Q: What are the two sequences?

A: The target, an endonuclease domain-containing protein from Gordonia, or possibly one domain of it, is: MSSGARSEAERITAKLLDGSGFTGWSANTPACGYVLDFAFEASKIAIEIDGMAFHSDAVAFQRDRTRQNDVVANGWTVLRFT

The starting design, an 83-residue minibinder, is: MSEKAKLLAELKEAFKEMAEELNEVFEELIKEIEEPEGPPKSPEERKERKEYLEGAVENYEESLEDIIEQIDEILEELEEEEQ

A model of the two together, with the target as the first chain:
């Protein structure tokens, strides 16, 4: 997903959550030493807009895998927009 | 059904509804490009913005299909744990 498509996905997802009446979520939520794109903290559900998975940079790819493993290890359920 | 499972089911339904409405969302965004409230843009700039938007909507549609599958897998795992 290109950086521009990622920005639109974030906007569309925020509008969806708000327009559908979901409560208890926040955007750009600090957790586990990371900033989650969208988070339901009470249920520990995170929604991540994954723009880094399409980079050819191996360092960025490894950081994304470590990030997700850490978040899941802390009890979060992660849904990824790929 | 746990509170997490209920929320996941509600999210799945919301994502499915968005997938069905995505063409209408795309048409609204195109209208904003063709009828801007600010200064007129060049024909080349408008074409680039439309192509960018078409790509972004296509990517989001594919992501919706994937995230719905992710939710289904998680719900199946949660049901198995409850047995």
């Amino acid at each position: 997903m290109s950086s521009g498509a990622r920005s639109e996905a974030e906007r569309i997802t925020a509008k969806l959550l708000d327009g559908s009446g979901f409560t208890g979520w926040s955007a750009n939520t600090p957790a586990c030493g990371y900033v989650l794109d969208f988070a339901f903290e009470a249920s520990k559900i995170a929604i991540e807009i994954d723009g880094m998975a399409f980079h050819s940079d191996a360092v960025a790819f490894q950081r994304d895998r470590t990030r997700q493993n850490d978040v899941v290890a802390n009890g979060w359920t992660v849904l990824r927009f790929t | 059904m746990s509170e997490k499972a209920k929320l996941l089911a509600e999210l799945k339904e919301a994502f499915k509804e968005m997938a069905e409405e995505l063409n209408e969302v795309f048409e609204e965004l195109i209208k904003e490009i063709e009828e801007p409230e600010g200064p007129p843009k060049s024909p080349e700039e408008r074409k680039e913005r439309k192509e960018y938007l078409e790509g972004a909507v296509e990517n989001y549609e594919e992501s919706l299909e994937d995230i719905i599958e992710q939710i289904d897998e998680i719900l199946e795992e949660l049901e198995e744990e409850e047995q």

Q: Where do they meet?

A: The binder's first helix lies against the target's I12, L16, F22, F40 and I45. Its second runs from the target's G4 and E8 across F81 and L79 to T77. All structures and binding outcomes here are computed, not measured. Each round mutates the working design, the best binder so far.

Q: What does L7E/L11R/A14N do?

A: L7 and L11 rest on the target's F22 and F40, L7 also on I45, and A14 on L16 and F22. Predicted affinity falls sharply, and no reliable bound structure emerges. Charged and polar groups probably suit this hydrophobic patch badly, though no single mutation can be blamed. The starting design stays.

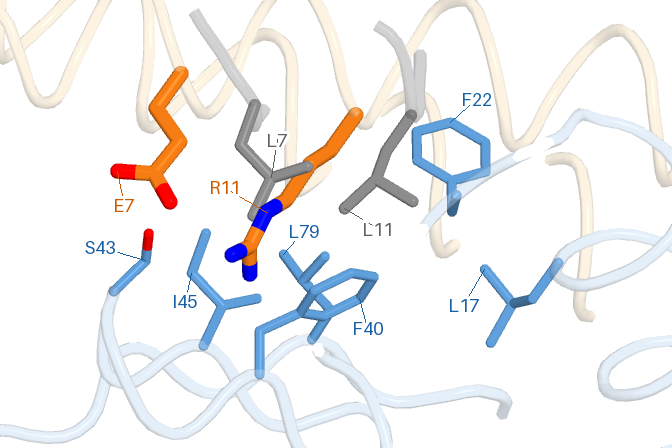
L11R and L7E laid onto the earlier pose near the target's F22, F40 and I45, with old side chains gray, new ones orange and target residues blue. Throughout, dashed lines are the polar contacts of just the one model drawn; the text goes by what most predictions agree on, which may be fewer bonds.

Q: And M18F?

A: M18 touches the target's I12 and L16. Predicted affinity is essentially unchanged. The ring keeps L16 but loses I12, apparently offering no advantage, so methionine stays.

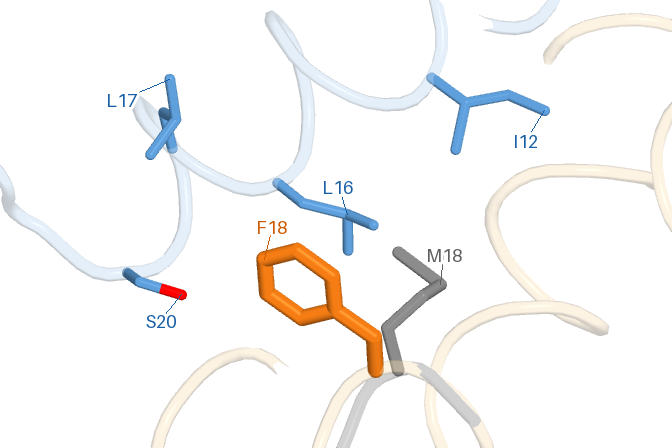
M18F beside the target's I12 and L16.

Q: What about I67V?

A: I67 sits against the target's L79 and F81. Predicted affinity increases, and V67 enters the working design. Valine touches the same residues, so the contacts don't explain the gain; the shorter side chain may fit more comfortably.

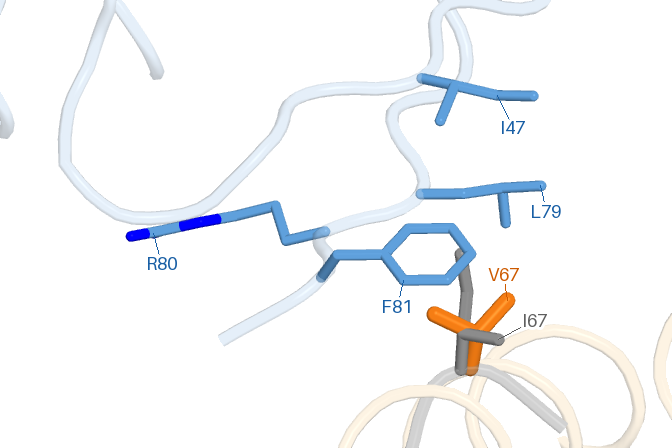
I67V beside the target's L79 and F81.

Q: How does N59Y/Y60L fare?

A: In the working design, N59 only grazes the target's M1, while Y60 touches A9, I12 and F81 and hydrogen-bonds to T13. The variant is a better predicted binder, and both mutations are kept. Y59 reaches the target's M1, A9, I49, D50, F81 and T82, hydrogen-bonding to the backbone of D50 and F81. L60 retains the nonpolar contacts. Tyrosine's reach plausibly outweighs the hydrogen bonds lost at binder positions 52, 60 and 63, but neither mutation is isolated.

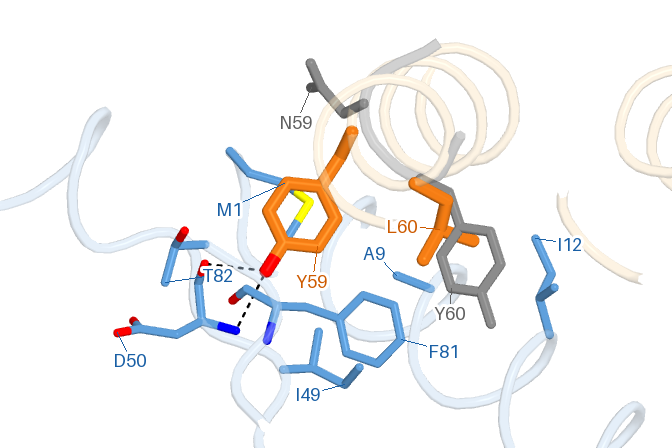
N59Y and Y60L among the target's A9, I12, I49, D50 and F81.

Q: What happens with E62S?

A: E62 has no lasting contact with the target. Predicted affinity holds level. Serine makes none either, which probably explains the indifference, and it is not kept.

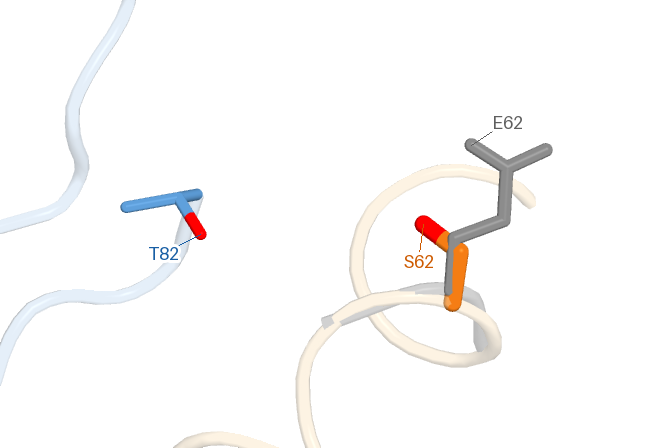
E62S with the target's T82.

Q: And E37A/G55A/D66N?

A: E37, in a loop, makes no regular contact. G55 brushes the target's M1 and A5, and D66 its R80 and T82. Predicted affinity hardly moves. The replacements stay similarly peripheral, although binder Y52 picks up the target's A5. None is adopted.

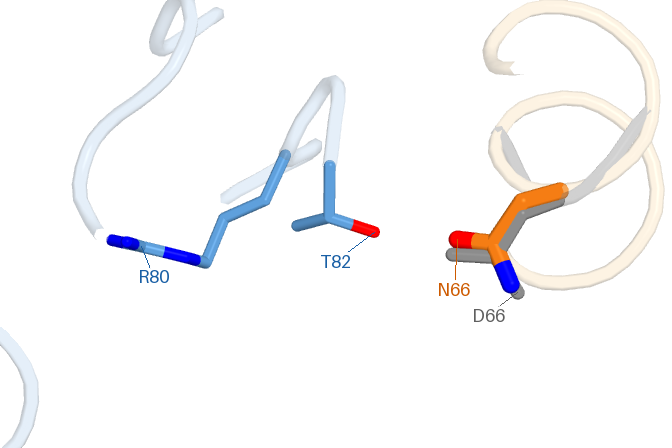
D66N near the target's R80 and T82.

Q: What about D66N alone?

A: D66 again starts in glancing contact with the target's R80 and T82. The variant is neither a better nor a poorer predicted binder. Asparagine sits just as loosely, suggesting the negative charge contributes little. D66 remains.

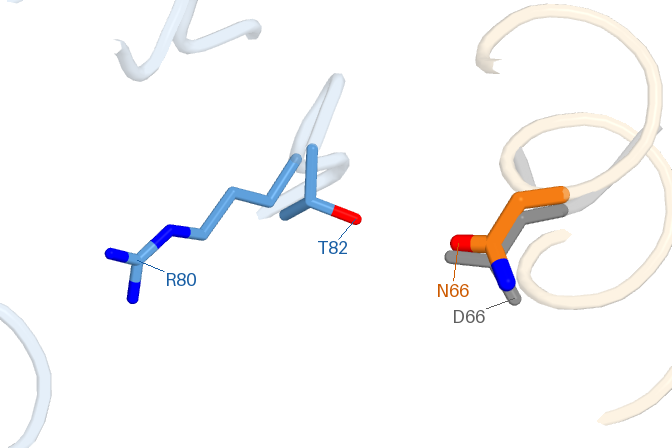
D66N on its own, with the target's R80 and T82.

Q: What does Y52F/A56I do?

A: Y52 lies on the target's G4, and A56 on E8 and A9. Predicted affinity decreases steeply, so the pair is dropped. Both new residues add the target's A5, and F52 adds E8. Elsewhere, however, binder F15 and L64 lose the target's F81, and F15 also loses L16. Branched isoleucine may shift the helices off their seat, though the missing hydroxyl could matter too.

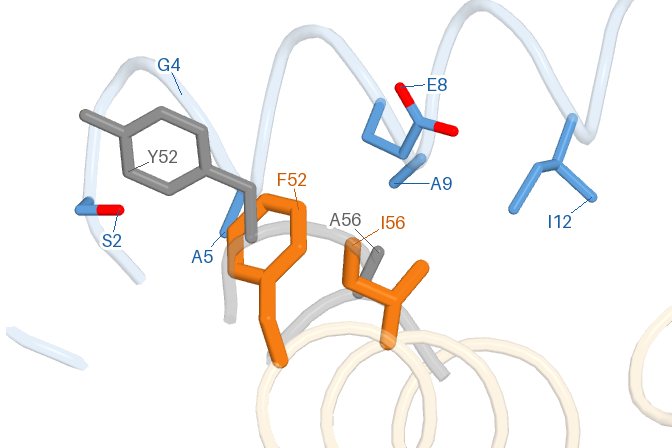
A56I and Y52F against the target's G4, A5, E8 and A9.

Q: And E10Q/L60F?

A: E10 touches the target's F22, and L60 its A9, I12 and F81. Predicted affinity stays about the same. The replacements keep those partners, so both positions seem to allow some variation. A salt bridge appears between binder E32 and the target's K15, but neither mutation is retained.

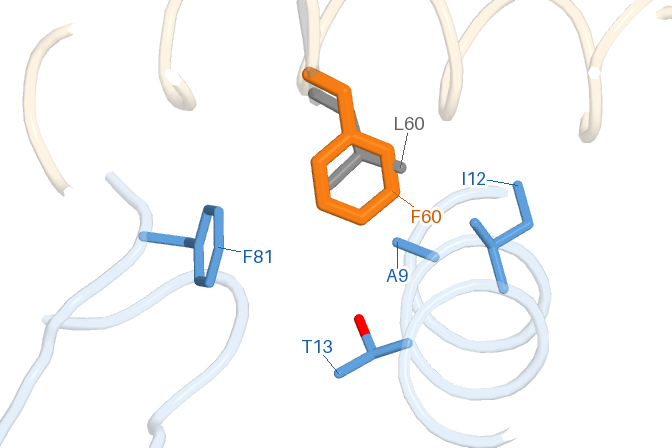
L60F beside the target's A9, I12 and F81.

Q: How does L11F fare?

A: L11 nestles against the target's F22 and F40. This is a much poorer predicted binder, and leucine stays. Phenylalanine keeps both partners and also reaches the target's L17, I45 and I47. The ring probably crowds a space that fits leucine: touching more need not mean fitting better.

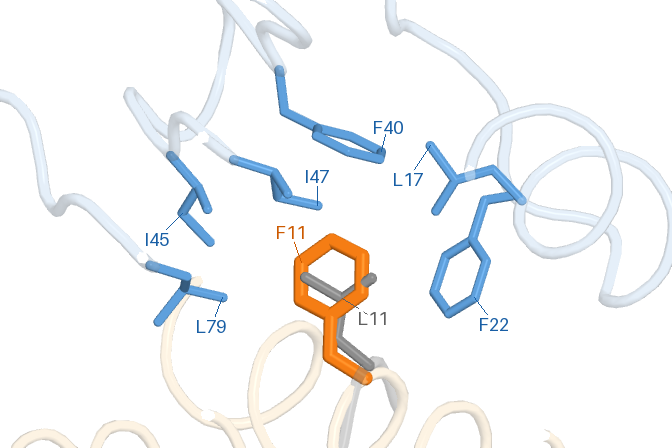
L11F among the target's L17, F22, F40, I45 and I47.

Q: What about L7M/G55S/S63Y?

A: L7 contacts the target's F22, F40 and I45, G55 skims M1 and A5, and S63 touches F81. Predicted affinity falls, and the set is discarded. M7 and S55 keep the same neighbors, while Y63 spreads across the target's E48, I49, R80 and F81, hydrogen-bonding to the backbone of E48 and L79. Meanwhile, binder Y59 loses the target's A9 and its hydrogen bond to D50, and F15 loses F81. The tyrosines may compete for room, though the other mutations could contribute.

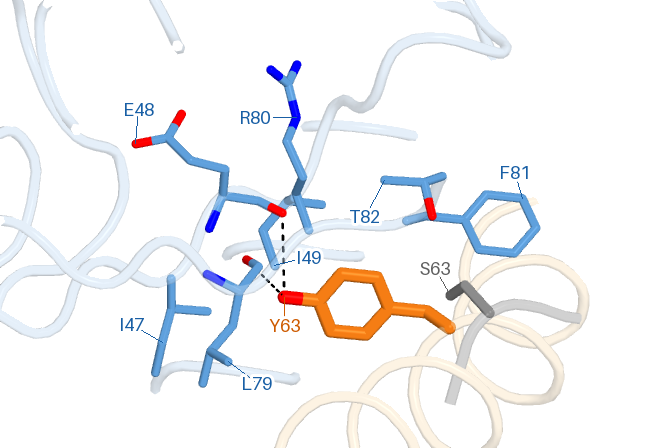
S63Y near the target's E48, I49, L79, R80 and F81.

Q: And Y59S/L60E/Q70Y?

A: Y59 spans the target's surface from M1 to T82, L60 touches A9, I12 and F81, and Q70 hydrogen-bonds to the backbone of R80. Predicted affinity decreases greatly, and nothing is kept. S59 merely brushes the target's M1 and T82. E60 hydrogen-bonds to T13 but puts a charge beside I12 and F81, and Y70 trades the backbone bond for contact with L79. Each is a plausible cost.

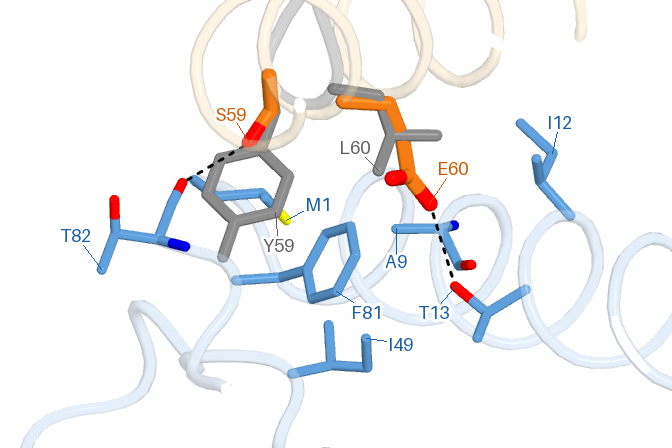
Y59S and L60E with the target's M1, I12, T13, F81 and T82.

Q: What does L7M/R49Y/L60M do?

A: L7 sits on the target's F22, F40 and I45, and L60 on A9, I12 and F81. R49 forms a salt bridge with the target's E8, though it lies near the like-charged R11. The result is a poorer predicted binder and is set aside. Y49 gives up the bridge and M60 loses F81, either of which might hurt. M7 keeps its partners, but it also appears in the earlier decline with G55S/S63Y, so it may share responsibility.

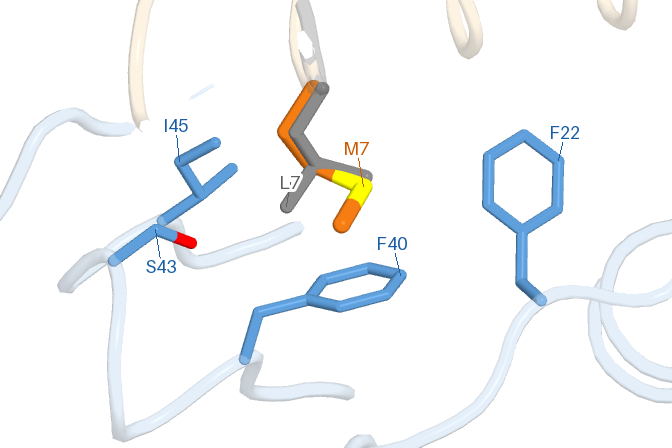
L7M beside the target's F22, F40 and I45.

Q: How about A9I/M18L/I74T?

A: Binder A9 has no sustained target contact, M18 touches the target's I12 and L16, and I74 its T77. Predicted affinity rises, and all three join the working design. Their partners are unchanged, so the cause is unclear. Leucine may fit more snugly, or threonine may better suit the polar T77. Elsewhere, binder E32 gains a salt bridge to the target's K15, while binder L8 loses L79.

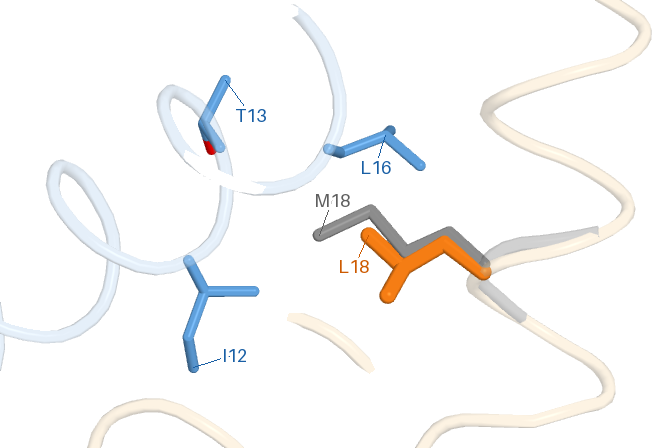
M18L beside the target's I12 and L16.

Q: And A14I/L64M?

A: A14 faces the target's L16 and F22, and L64 its F81. Predicted affinity falls a long way, so both are rejected. I14 adds the target's S20 and M64 keeps F81, but binder L18 and L29 lose I12, and K4 loses its hydrogen bond to the backbone of S43. Extra bulk at 14 may displace the first helix, although L64M cannot be excluded.

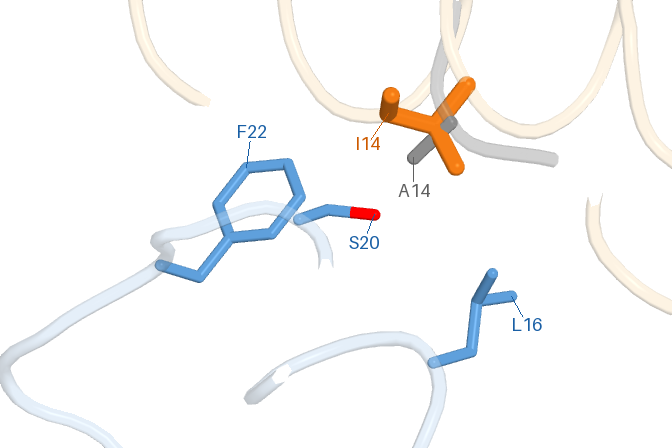
A14I against the target's L16, S20 and F22.

Q: What happens with L29F/S63R/V67I?

A: L29 touches the target's I12, while S63 and V67 touch F81. The variant is a far poorer predicted binder and is not kept. F29 adds the target's R11, R63 adds T82 and I67 adds L79, while binder Y59 loses T82. Arginine may crowd Y59, as tyrosine at 63 seemed to, and V67I undoes an earlier gain. Their separate effects are unknown.

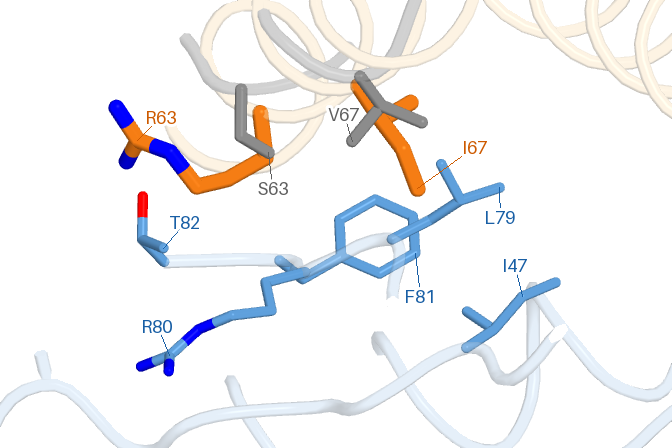
V67I and S63R near the target's L79, F81 and T82.

Q: Which design comes out best?

A: The one carrying A9I/M18L/N59Y/Y60L/I67V/I74T. It is a far better predicted binder than the start, with a confidently modelled interface: MSEKAKLLIELKEAFKELAEELNEVFEELIKEIEEPEGPPKSPEERKERKEYLEGAVEYLEESLEDVIEQIDETLEELEEEEQ

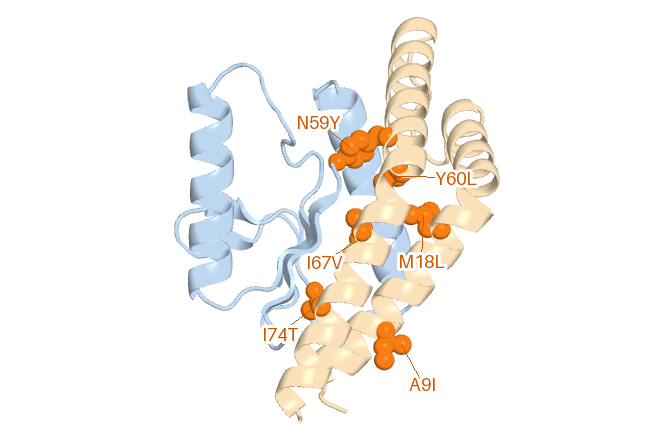
The final complex, with the target pale blue, the binder pale orange and side chains that differ from the start as orange spheres.

Q: What does this target want from a binder?

A: The predictions favor moderately sized nonpolar side chains on its hydrophobic surface. On the binder's first helix, that means L7 and L11 against the target's F22 and F40, a small A14, and F15 and L18 against the target's L16. On the second, they favor Y59 for its broad reach and backbone hydrogen bonds, a hydrophobic residue at 60, and compact V67 by the target's F81. Around the edges, the best model retains hydrogen bonds from binder K4 and Q70 and salt bridges from E32 and R49.

They disfavor phenylalanine at 11 and, on evidence from combined mutations only, charges at 7, 11 or 60 and added bulk at 14, 56 or 63. Peripheral changes at 62 and 66 make little difference. Above all, they favor side chains that fit without dislodging their neighbors.